# Designing a minibinder against TsaE

The target is the tRNA threonylcarbamoyladenosine biosynthesis protein TsaE from Pseudomonadota.

Target sequence: MLLPDIDATRDLAASLAPLARRGDVIGLVGPLGAGKTTFARSFIGALGGTDLVPSPTWSLVEQHATGAGDVWHFDLHRLERADDVWELGLEDALADGITLIEWPEIVERLLPPARLTLRLDHAGTGRTVTLEPGATWGSRLQEVARDG

Starting binder sequence: MLTPRERRILERLRRRFRYQSRLARREGGLEEQAAYMLRTARIVRRRLPPGVPLPVFRVEDGEFVEASL

The predicted pose of the binder on its target:
């Protein structure tokens, strides 16, 4: 799927956010600048999270209170060891939150297989996104998908 | 006095704050990590009765130190 500009990334996030349920994991895979952070923040905003909580540049994790429950935003780009993710609170996130993970590859084996993965890449002046639904996400995505 | 659930919440929160303290020592960002701890504590406060104390970390000599009770 082509995302021609940043507003297309924001619109995708706003479309997916209402589908999320407690316990869900969304992995955001792609190179620097592919729109992972834009997606994550727009997703959180669509659920009623505030802009006052920063991106997890220093903390590797930020927790957002939203109308849909707590949303956990991880950025694992600088994570040195996979097991450190438990020290960041991943167990609490998986048990009771909605979890967004940028750079999830280092912890992939620790994540539920029933997760959604968004694979973003550069495409000229825009982006591409591939949605890789685990179990339970296939039917939810049909509610967002339009013909074409 | 603490329920098993309350004890687990506090243990996990303390573990998270200790990890963030190590990050601050290694990579800096003391002010950002202090703000993270405050925001996180406000969220976790909602899961606990008001009389249950949360772990407190203070900055002493450029490092986070868990406050003695």
């Amino acid at each position: 799927m082509l995302l021609p500009d940043i507003d297309a990334t924001r619109d995708l996030a706003a479309s997916l956010a209402p589908l999320a349920r407690r316990g869900d994991v969304i992995g955001l895979v792609g190179p620097l600048g592919a729109g992972k952070t834009t997606f994550a923040r727009s997703f959180i905003g669509a659920l009623g999270g505030t802009d006052l909580v920063p991106s997890p540049t220093w903390s590797l994790v930020e927790q957002h209170a939203t109308g849909a429950g707590d949303v956990w935003h991880f950025d694992l780009h600088r994570l040195e060891r996979a097991d450190d993710v438990w020290e960041l609170g991943l167990e609490d996130a998986l048990a009771d939150g909605i979890t967004l993970i940028e750079w999830p590859e280092i912890v992939e084996r620790l994540l539920p297989p029933a997760r959604l993965t968004l694979r973003l890449d550069h495409a000229g002046t825009g982006r591409t996104v591939t949605l890789e639904p685990g179990a339970t996400w296939g039917s939810r995505l049909q509610e967002v998908a339009r013909d074409g | 006095m603490l329920t098993p659930r309350e004890r687990r919440i506090l243990e996990r929160l303390r573990r998270r704050f200790r990890y963030q303290s190590r990050l601050a020592r290694r990579e800096g960002g003391l002010e950002e990590q202090a703000a993270y701890m405050l925001r996180t504590a406000r969220i976790v406060r909602r899961r606990l009765p008001p009389g249950v104390p949360l772990p407190v970390f203070r900055v002493e000599d450029g490092e986070f130190v868990e406050a003695s009770l």

All structures and binding outcomes here are computed predictions, and none has been tested by experiment.

## The faces of the binder's helices

Problem, round 1: Before I put I43S on the order sheet, is it predicted to hurt binding to the target?

Solution: No, it is essentially neutral. I43, in the binder's second helix, rests against target Q63, and the smaller serine still reaches that residue. A branched hydrophobic side chain seems unnecessary here. The starting design stays.

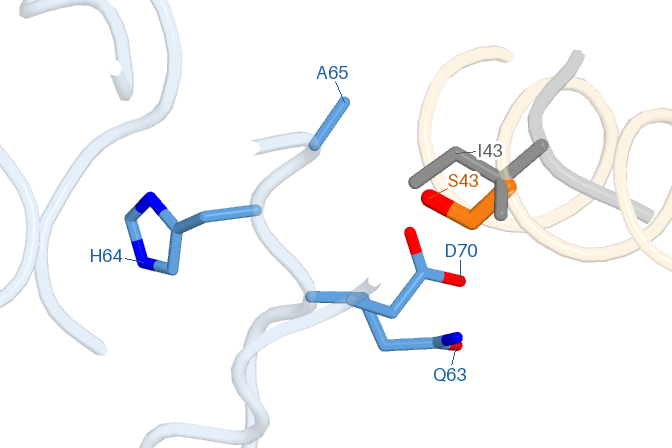
I43S near target Q63, H64, A65 and D70, with the old side chain gray, the new one orange and target residues blue. These views use one predicted model apiece and draw its polar contacts as dashes; the text goes by what most predictions agree on, which may be fewer bonds.

Problem, round 2: How does Y19F affect the computed favourability of binding?

Solution: It goes up. In the first helix, binder Y19 lies against target D84, E87 and L88 and hydrogen-bonds to D84. Phenylalanine keeps the packing without that bond. The ring probably supplies what matters, while the hydroxyl may cost more to strip of water than it repays. Y19F is carried forward.

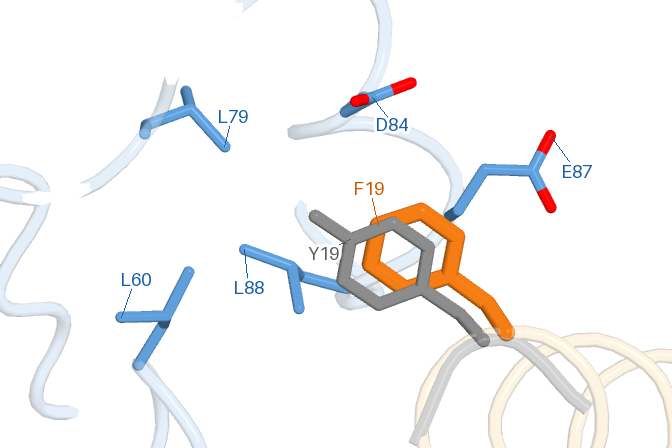
Y19F with target D84, E87 and L88.

Problem, round 3: Is predicted binding lower or higher after Y36E?

Solution: Much lower than for the best design so far. Binder Y36, in the second helix, covers target S59, V61 and E62. With glutamate, no reliable bound arrangement emerges. Losing the tyrosine and placing a negative charge near target E62 could both contribute. Y36 stays.

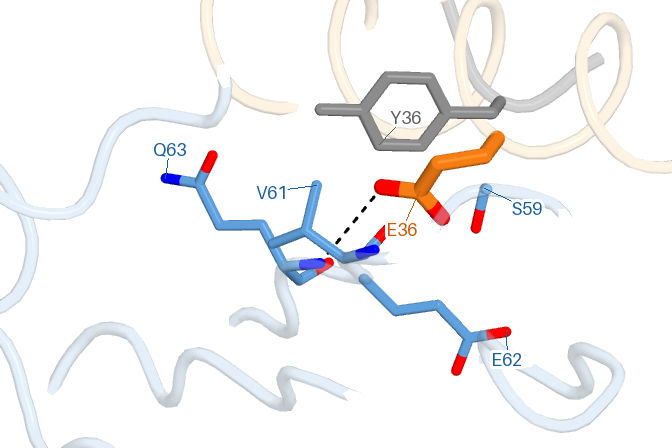
Y36E with target S59, V61 and E62.

Problem, round 4: Would I43F be expected to hurt binding if I ordered it?

Solution: No, it makes little difference. Binder I43 touches target Q63, whereas the ring also reaches H64, A65 and D70. Binder R47 gains a salt bridge to target D92 as well. More contact evidently need not mean a better interface, and the edit is not kept.

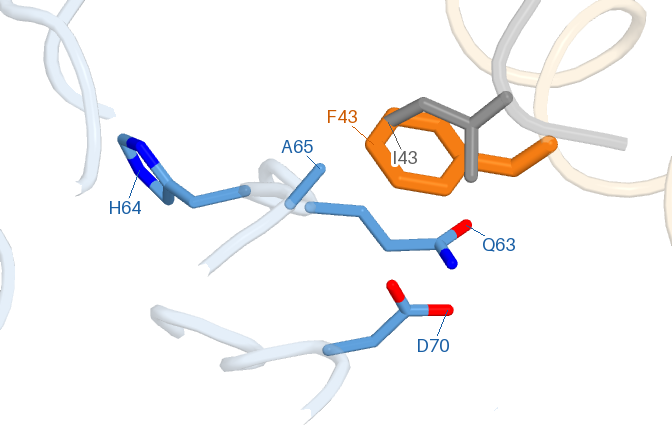
I43F with target Q63, H64, A65 and D70.

Problem, round 5: What does R16M do to the modelled favourability of binding?

Solution: It falls sharply. From the first helix, binder R16 hydrogen-bonds to target Q63 and lies against W72, L88 and G89. The methionine variant cannot be placed on the target with confidence. Methionine is long and flexible but lacks arginine's charged, hydrogen-bonding tip, which this site appears to need. R16 stays.

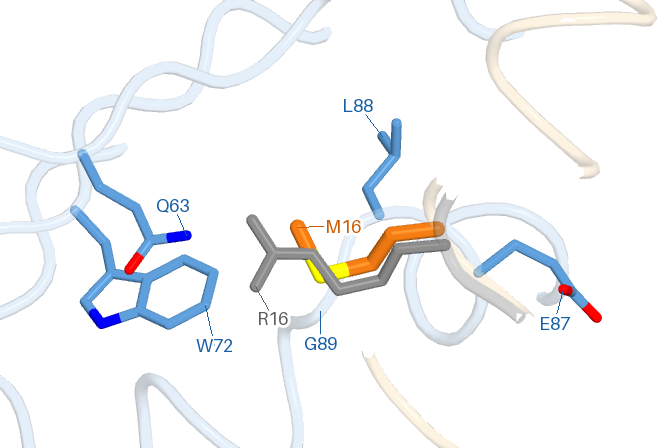
R16M with target Q63, W72, L88 and G89.

## Along the target's V53 to E62 stretch

Problem, round 6: Does G28K leave predicted binding lower or higher?

Solution: Lower. G28, in the loop between the binder's helices, only grazes target W58, and lysine finds no lasting partner. Binder Q20 also shifts its packing from target S59 to L88. Lysine may restrict the loop while offering nothing in return, though the contacts do not settle the cause. G28 stays.

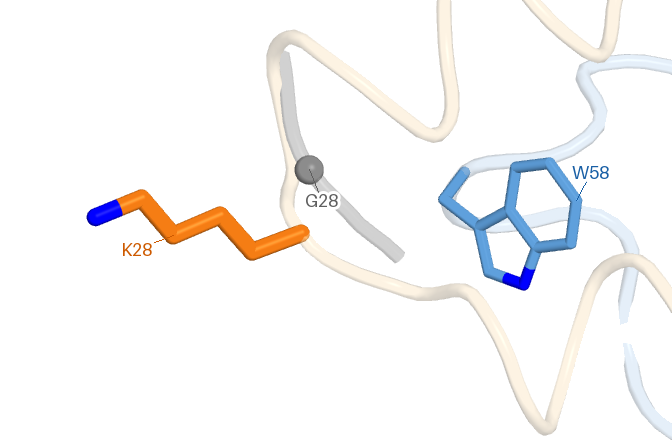
G28K beside target W58.

Problem, round 7: Before I order R39F, do the predictions say it hurts binding?

Solution: Yes, binding suffers badly. In the second helix, binder R39 lies along target V53 and P54 and forms a salt bridge with E62. Phenylalanine gives up all of this and touches target L52 instead. A neutral ring apparently cannot replace the reach and charge of arginine. The edit is dropped.

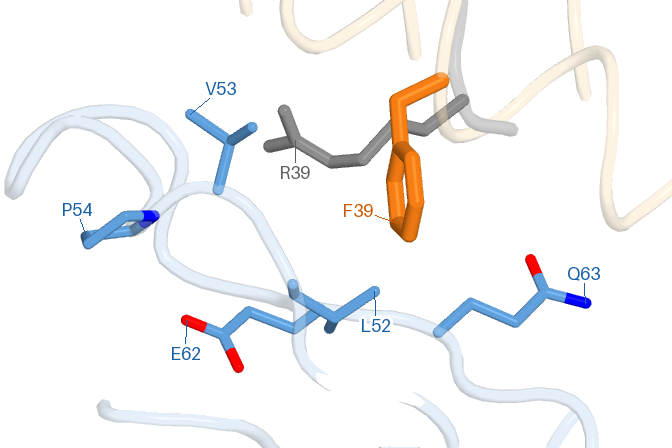
R39F with target L52, V53, P54 and E62.

Problem, round 8: How is the predicted favourability of binding affected by Y36F?

Solution: It drops steeply. The new ring sits on target S59, V61 and E62 just as the tyrosine does, so these contacts do not explain the loss. Elsewhere, binder Q33 loses its hydrogen bond to the backbone of target W58. Together with Y36E, this suggests that both ring and hydroxyl matter, unlike at binder position 19. Y36 stays.

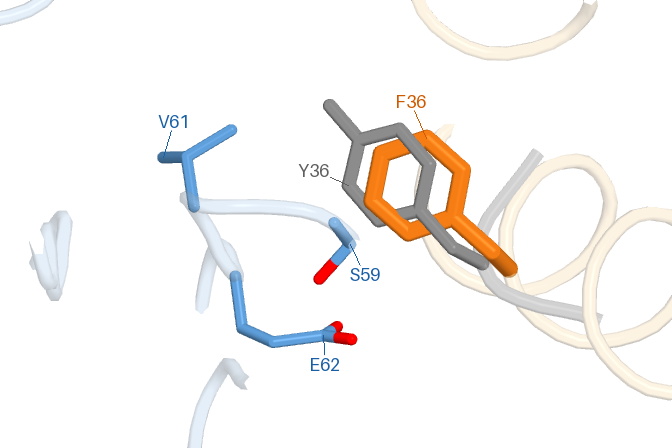
Y36F with target S59, V61 and E62.

Problem, round 9: Is modelled binding lower or higher with Q20Y?

Solution: Far lower. Binder Q20, in the first helix, rests on target S59 and hydrogen-bonds to its backbone. Tyrosine leaves no dependable model of the complex. A bulky, rigid ring probably cannot fit where the slender amide makes its bond. Q20 stays.

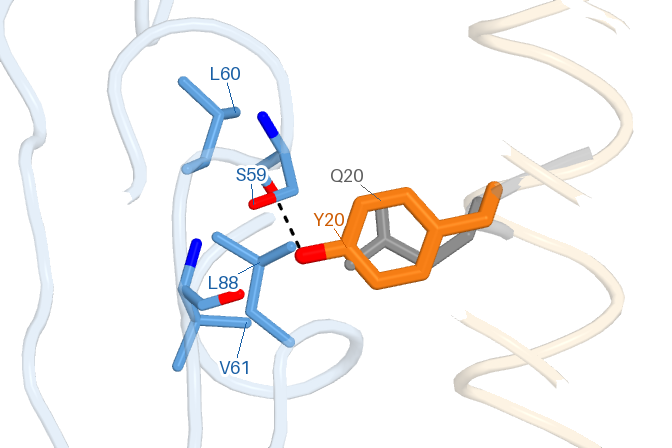
Q20Y with target S59, L60, V61 and L88.

Problem, round 10: If R39K goes on the order sheet, should I expect binding to suffer?

Solution: Yes, predicted binding weakens, though less than with R39F. Lysine touches target D51 and hydrogen-bonds to the backbone of V53, but loses arginine's salt bridge to E62 and its packing on V53 and P54. Positive charge alone seems insufficient, perhaps because arginine's longer reach and broad tip are needed. R39 stays.

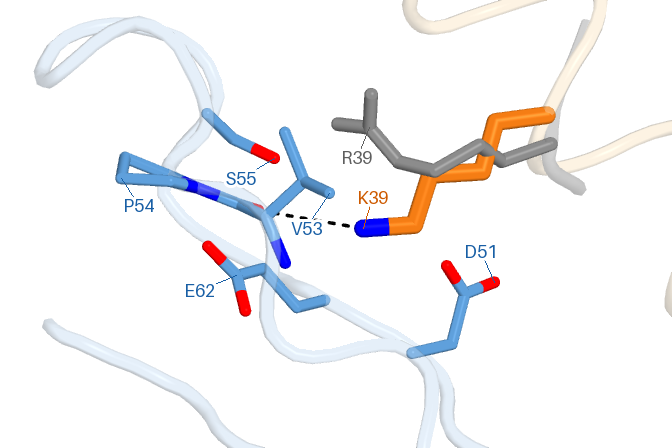
R39K with target D51, V53, P54 and E62.

## The binder's first helix and the loop after it

Problem, round 11: Which way does R16F move the computed favourability of binding?

Solution: Far down. Binder R16 normally bonds to target Q63 while lying against W72 and L88. A ring might seem suited to those hydrophobic neighbours, yet no convincing complex results. As with methionine, the likely lesson is that nonpolar bulk cannot stand in for arginine's polar end. The edit is dropped.

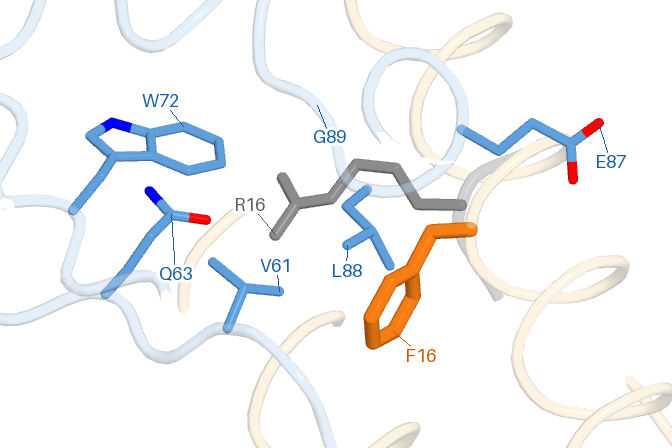
R16F with target Q63, W72, L88 and G89.

Problem, round 12: After G29P, is predicted binding lower or higher?

Solution: Neither, it is essentially the same. Binder G29 brushes target W58 from the loop, and proline makes no consistent contact. Binder R26 gains a salt bridge to target E80 while other contacts come and go. The loop seems to accept a stiffer backbone here without benefit, so G29 stays.

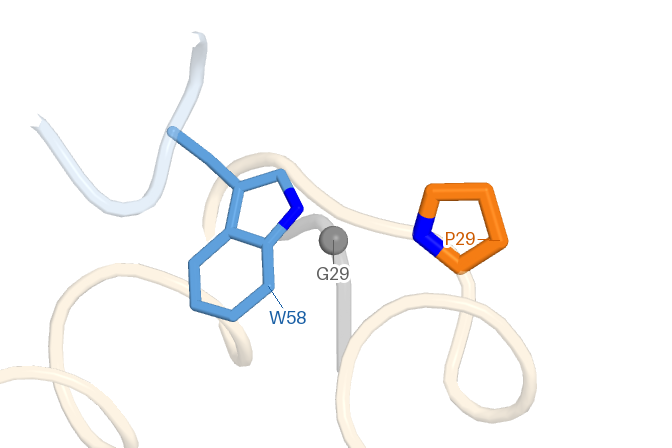
G29P beside target W58.

Problem, round 13: Before I order R12Y, tell me: is it predicted to hurt binding?

Solution: Yes, severely. Binder R12, in the first helix, forms salt bridges with target E91 and D92. With tyrosine, the binder has no trustworthy placement. Pairing a positive charge with this acidic patch probably helps anchor the helix, and a neutral ring cannot do that. R12 stays.

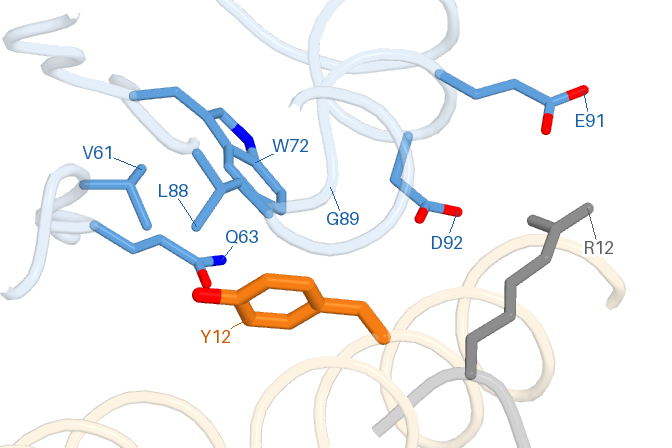
R12Y with target W72, L88, E91 and D92.

Problem, round 14: How does the modelled favourability of binding respond to G28Y?

Solution: It is essentially unaffected. Where binder G28 hardly meets target W58, tyrosine lies against both T57 and W58, although binder E32 loses its own contact with W58. The ring's packing may offset a cost of replacing glycine that lysine leaves unpaid. The edit is not kept.

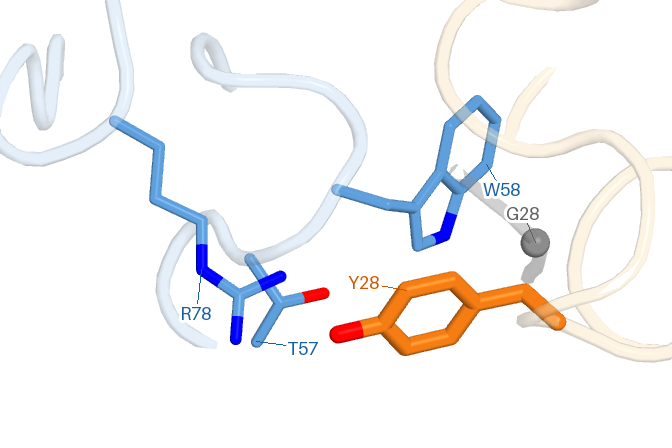
G28Y with target T57 and W58.

## Around target Q63 and E80

Problem, round 15: Is computed binding lower or higher after T40S?

Solution: Much lower. Binder T40, in the second helix, makes only glancing contact with target Q63, and so does serine. The contacts therefore leave the loss unexplained. Threonine's methyl group may support the binder's own packing or hold neighbouring side chains in place. T40 stays.

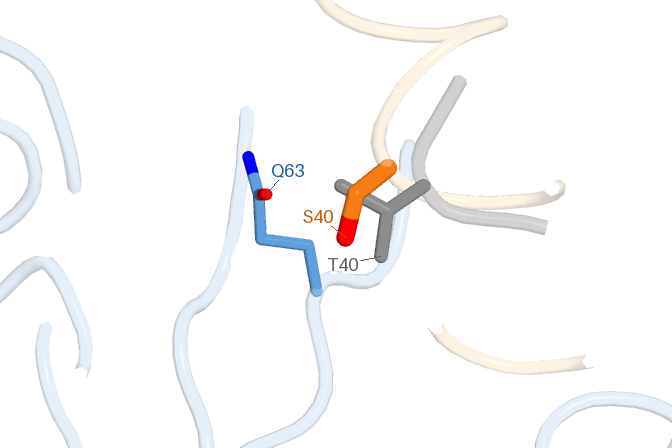
T40S beside target Q63.

Problem, round 16: Would ordering E27R mean weaker predicted binding?

Solution: No, it actually helps. At the end of the first helix, binder E27 pairs with target R78 but sits near the like-charged E80. Arginine reverses this, bridging to E80 and approaching the positive R78, and also hydrogen-bonds to the R78 backbone. That combination appears to be the better bargain. E27R joins Y19F in the best design so far.

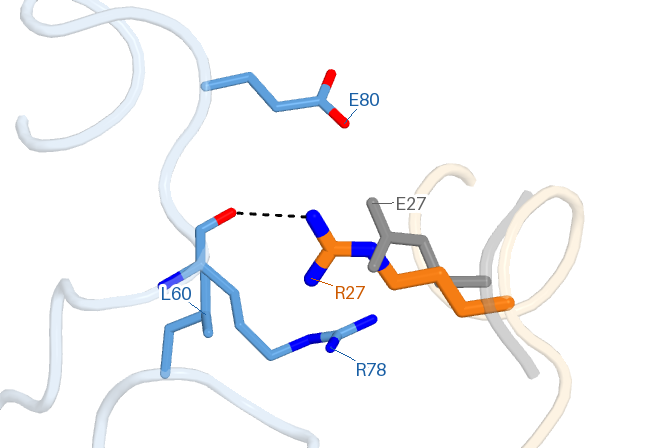
E27R with target L60, R78 and E80.

Problem, round 17: With E27R in place, how does I43F affect the predicted favourability of binding?

Solution: It goes down. The ring again extends from target Q63 to H64, A65 and D70, but binder Q33 now loses its hydrogen bond to the backbone of target W58. The ring's own contacts do not explain the difference from round 4. An edit that is neutral in one design can be costly in another. I43 stays.

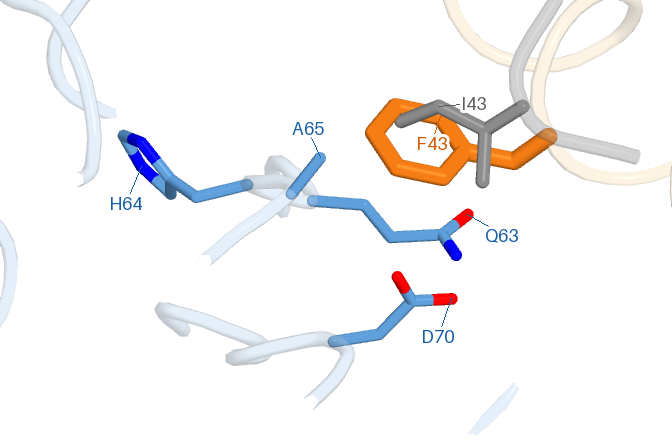
I43F with target Q63, H64, A65 and D70.

Problem, round 18: Is predicted binding lower or higher after V44Y?

Solution: Higher. Binder V44, in the second helix, has no stable contact with the target. Tyrosine both lies against target Q63 and hydrogen-bonds to it, while binder I43 gains contact with target A65. The longer side chain presumably spans a gap that valine cannot, outweighing lost salt bridges from binder R22 and R47 to target E87 and D96. V44Y is kept.

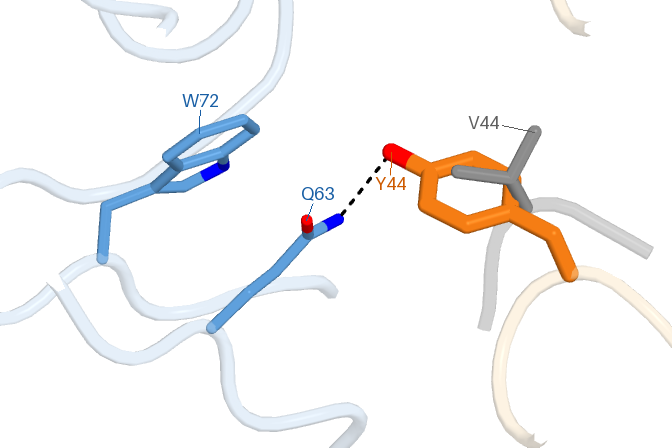
V44Y with target Q63 and W72.

## What this target wants from a binder

The best design overall carries Y19F+E27R+V44Y. It is predicted to bind far better than the starting design, and its interface is modelled with confidence.

Final binder sequence: MLTPRERRILERLRRRFRFQSRLARRRGGLEEQAAYMLRTARIYRRRLPPGVPLPVFRVEDGEFVEASL

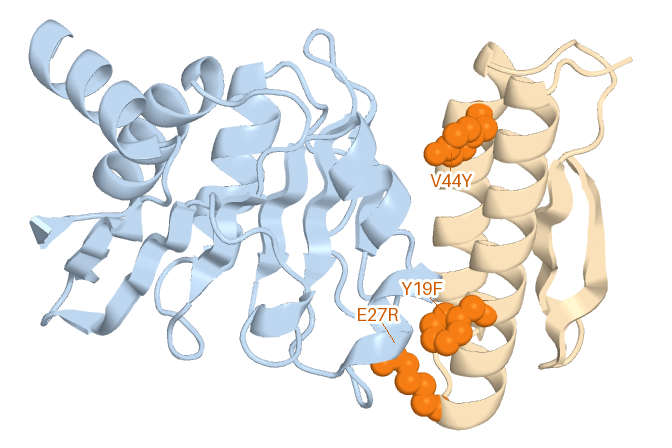
The final complex, with the target pale blue, the binder pale orange and side chains that differ from the start as orange spheres.

On the binder's first helix, the predictions favor R12 against the target's acidic D92 region and R16 bonding to target Q63 beside W72. They favor phenylalanine at binder position 19, over target D84, E87 and L88, and the slim amide of binder Q20 at the backbone of target S59. Arginine is preferred to glutamate at binder position 27, although its contacts are not evident in the final model, where binder R26 pairs with target E80.

On the second helix, they favor Y36, hydroxyl included, across target S59, V61 and E62, and R39 bridging to target E62. Binder position 40 prefers threonine to serine despite scant contact, and position 44 benefits from a tyrosine that reaches target Q63.

The predictions argue against replacing binder R12, R16 or R39 with hydrophobic side chains, putting a bulky ring at position 20, or adding lysine at position 28. Even the conservative Y36F, R39K and T40S are costly. Binder positions 28, 29 and 43 tolerate some changes, but none tried there improves predicted binding, even when it adds contacts.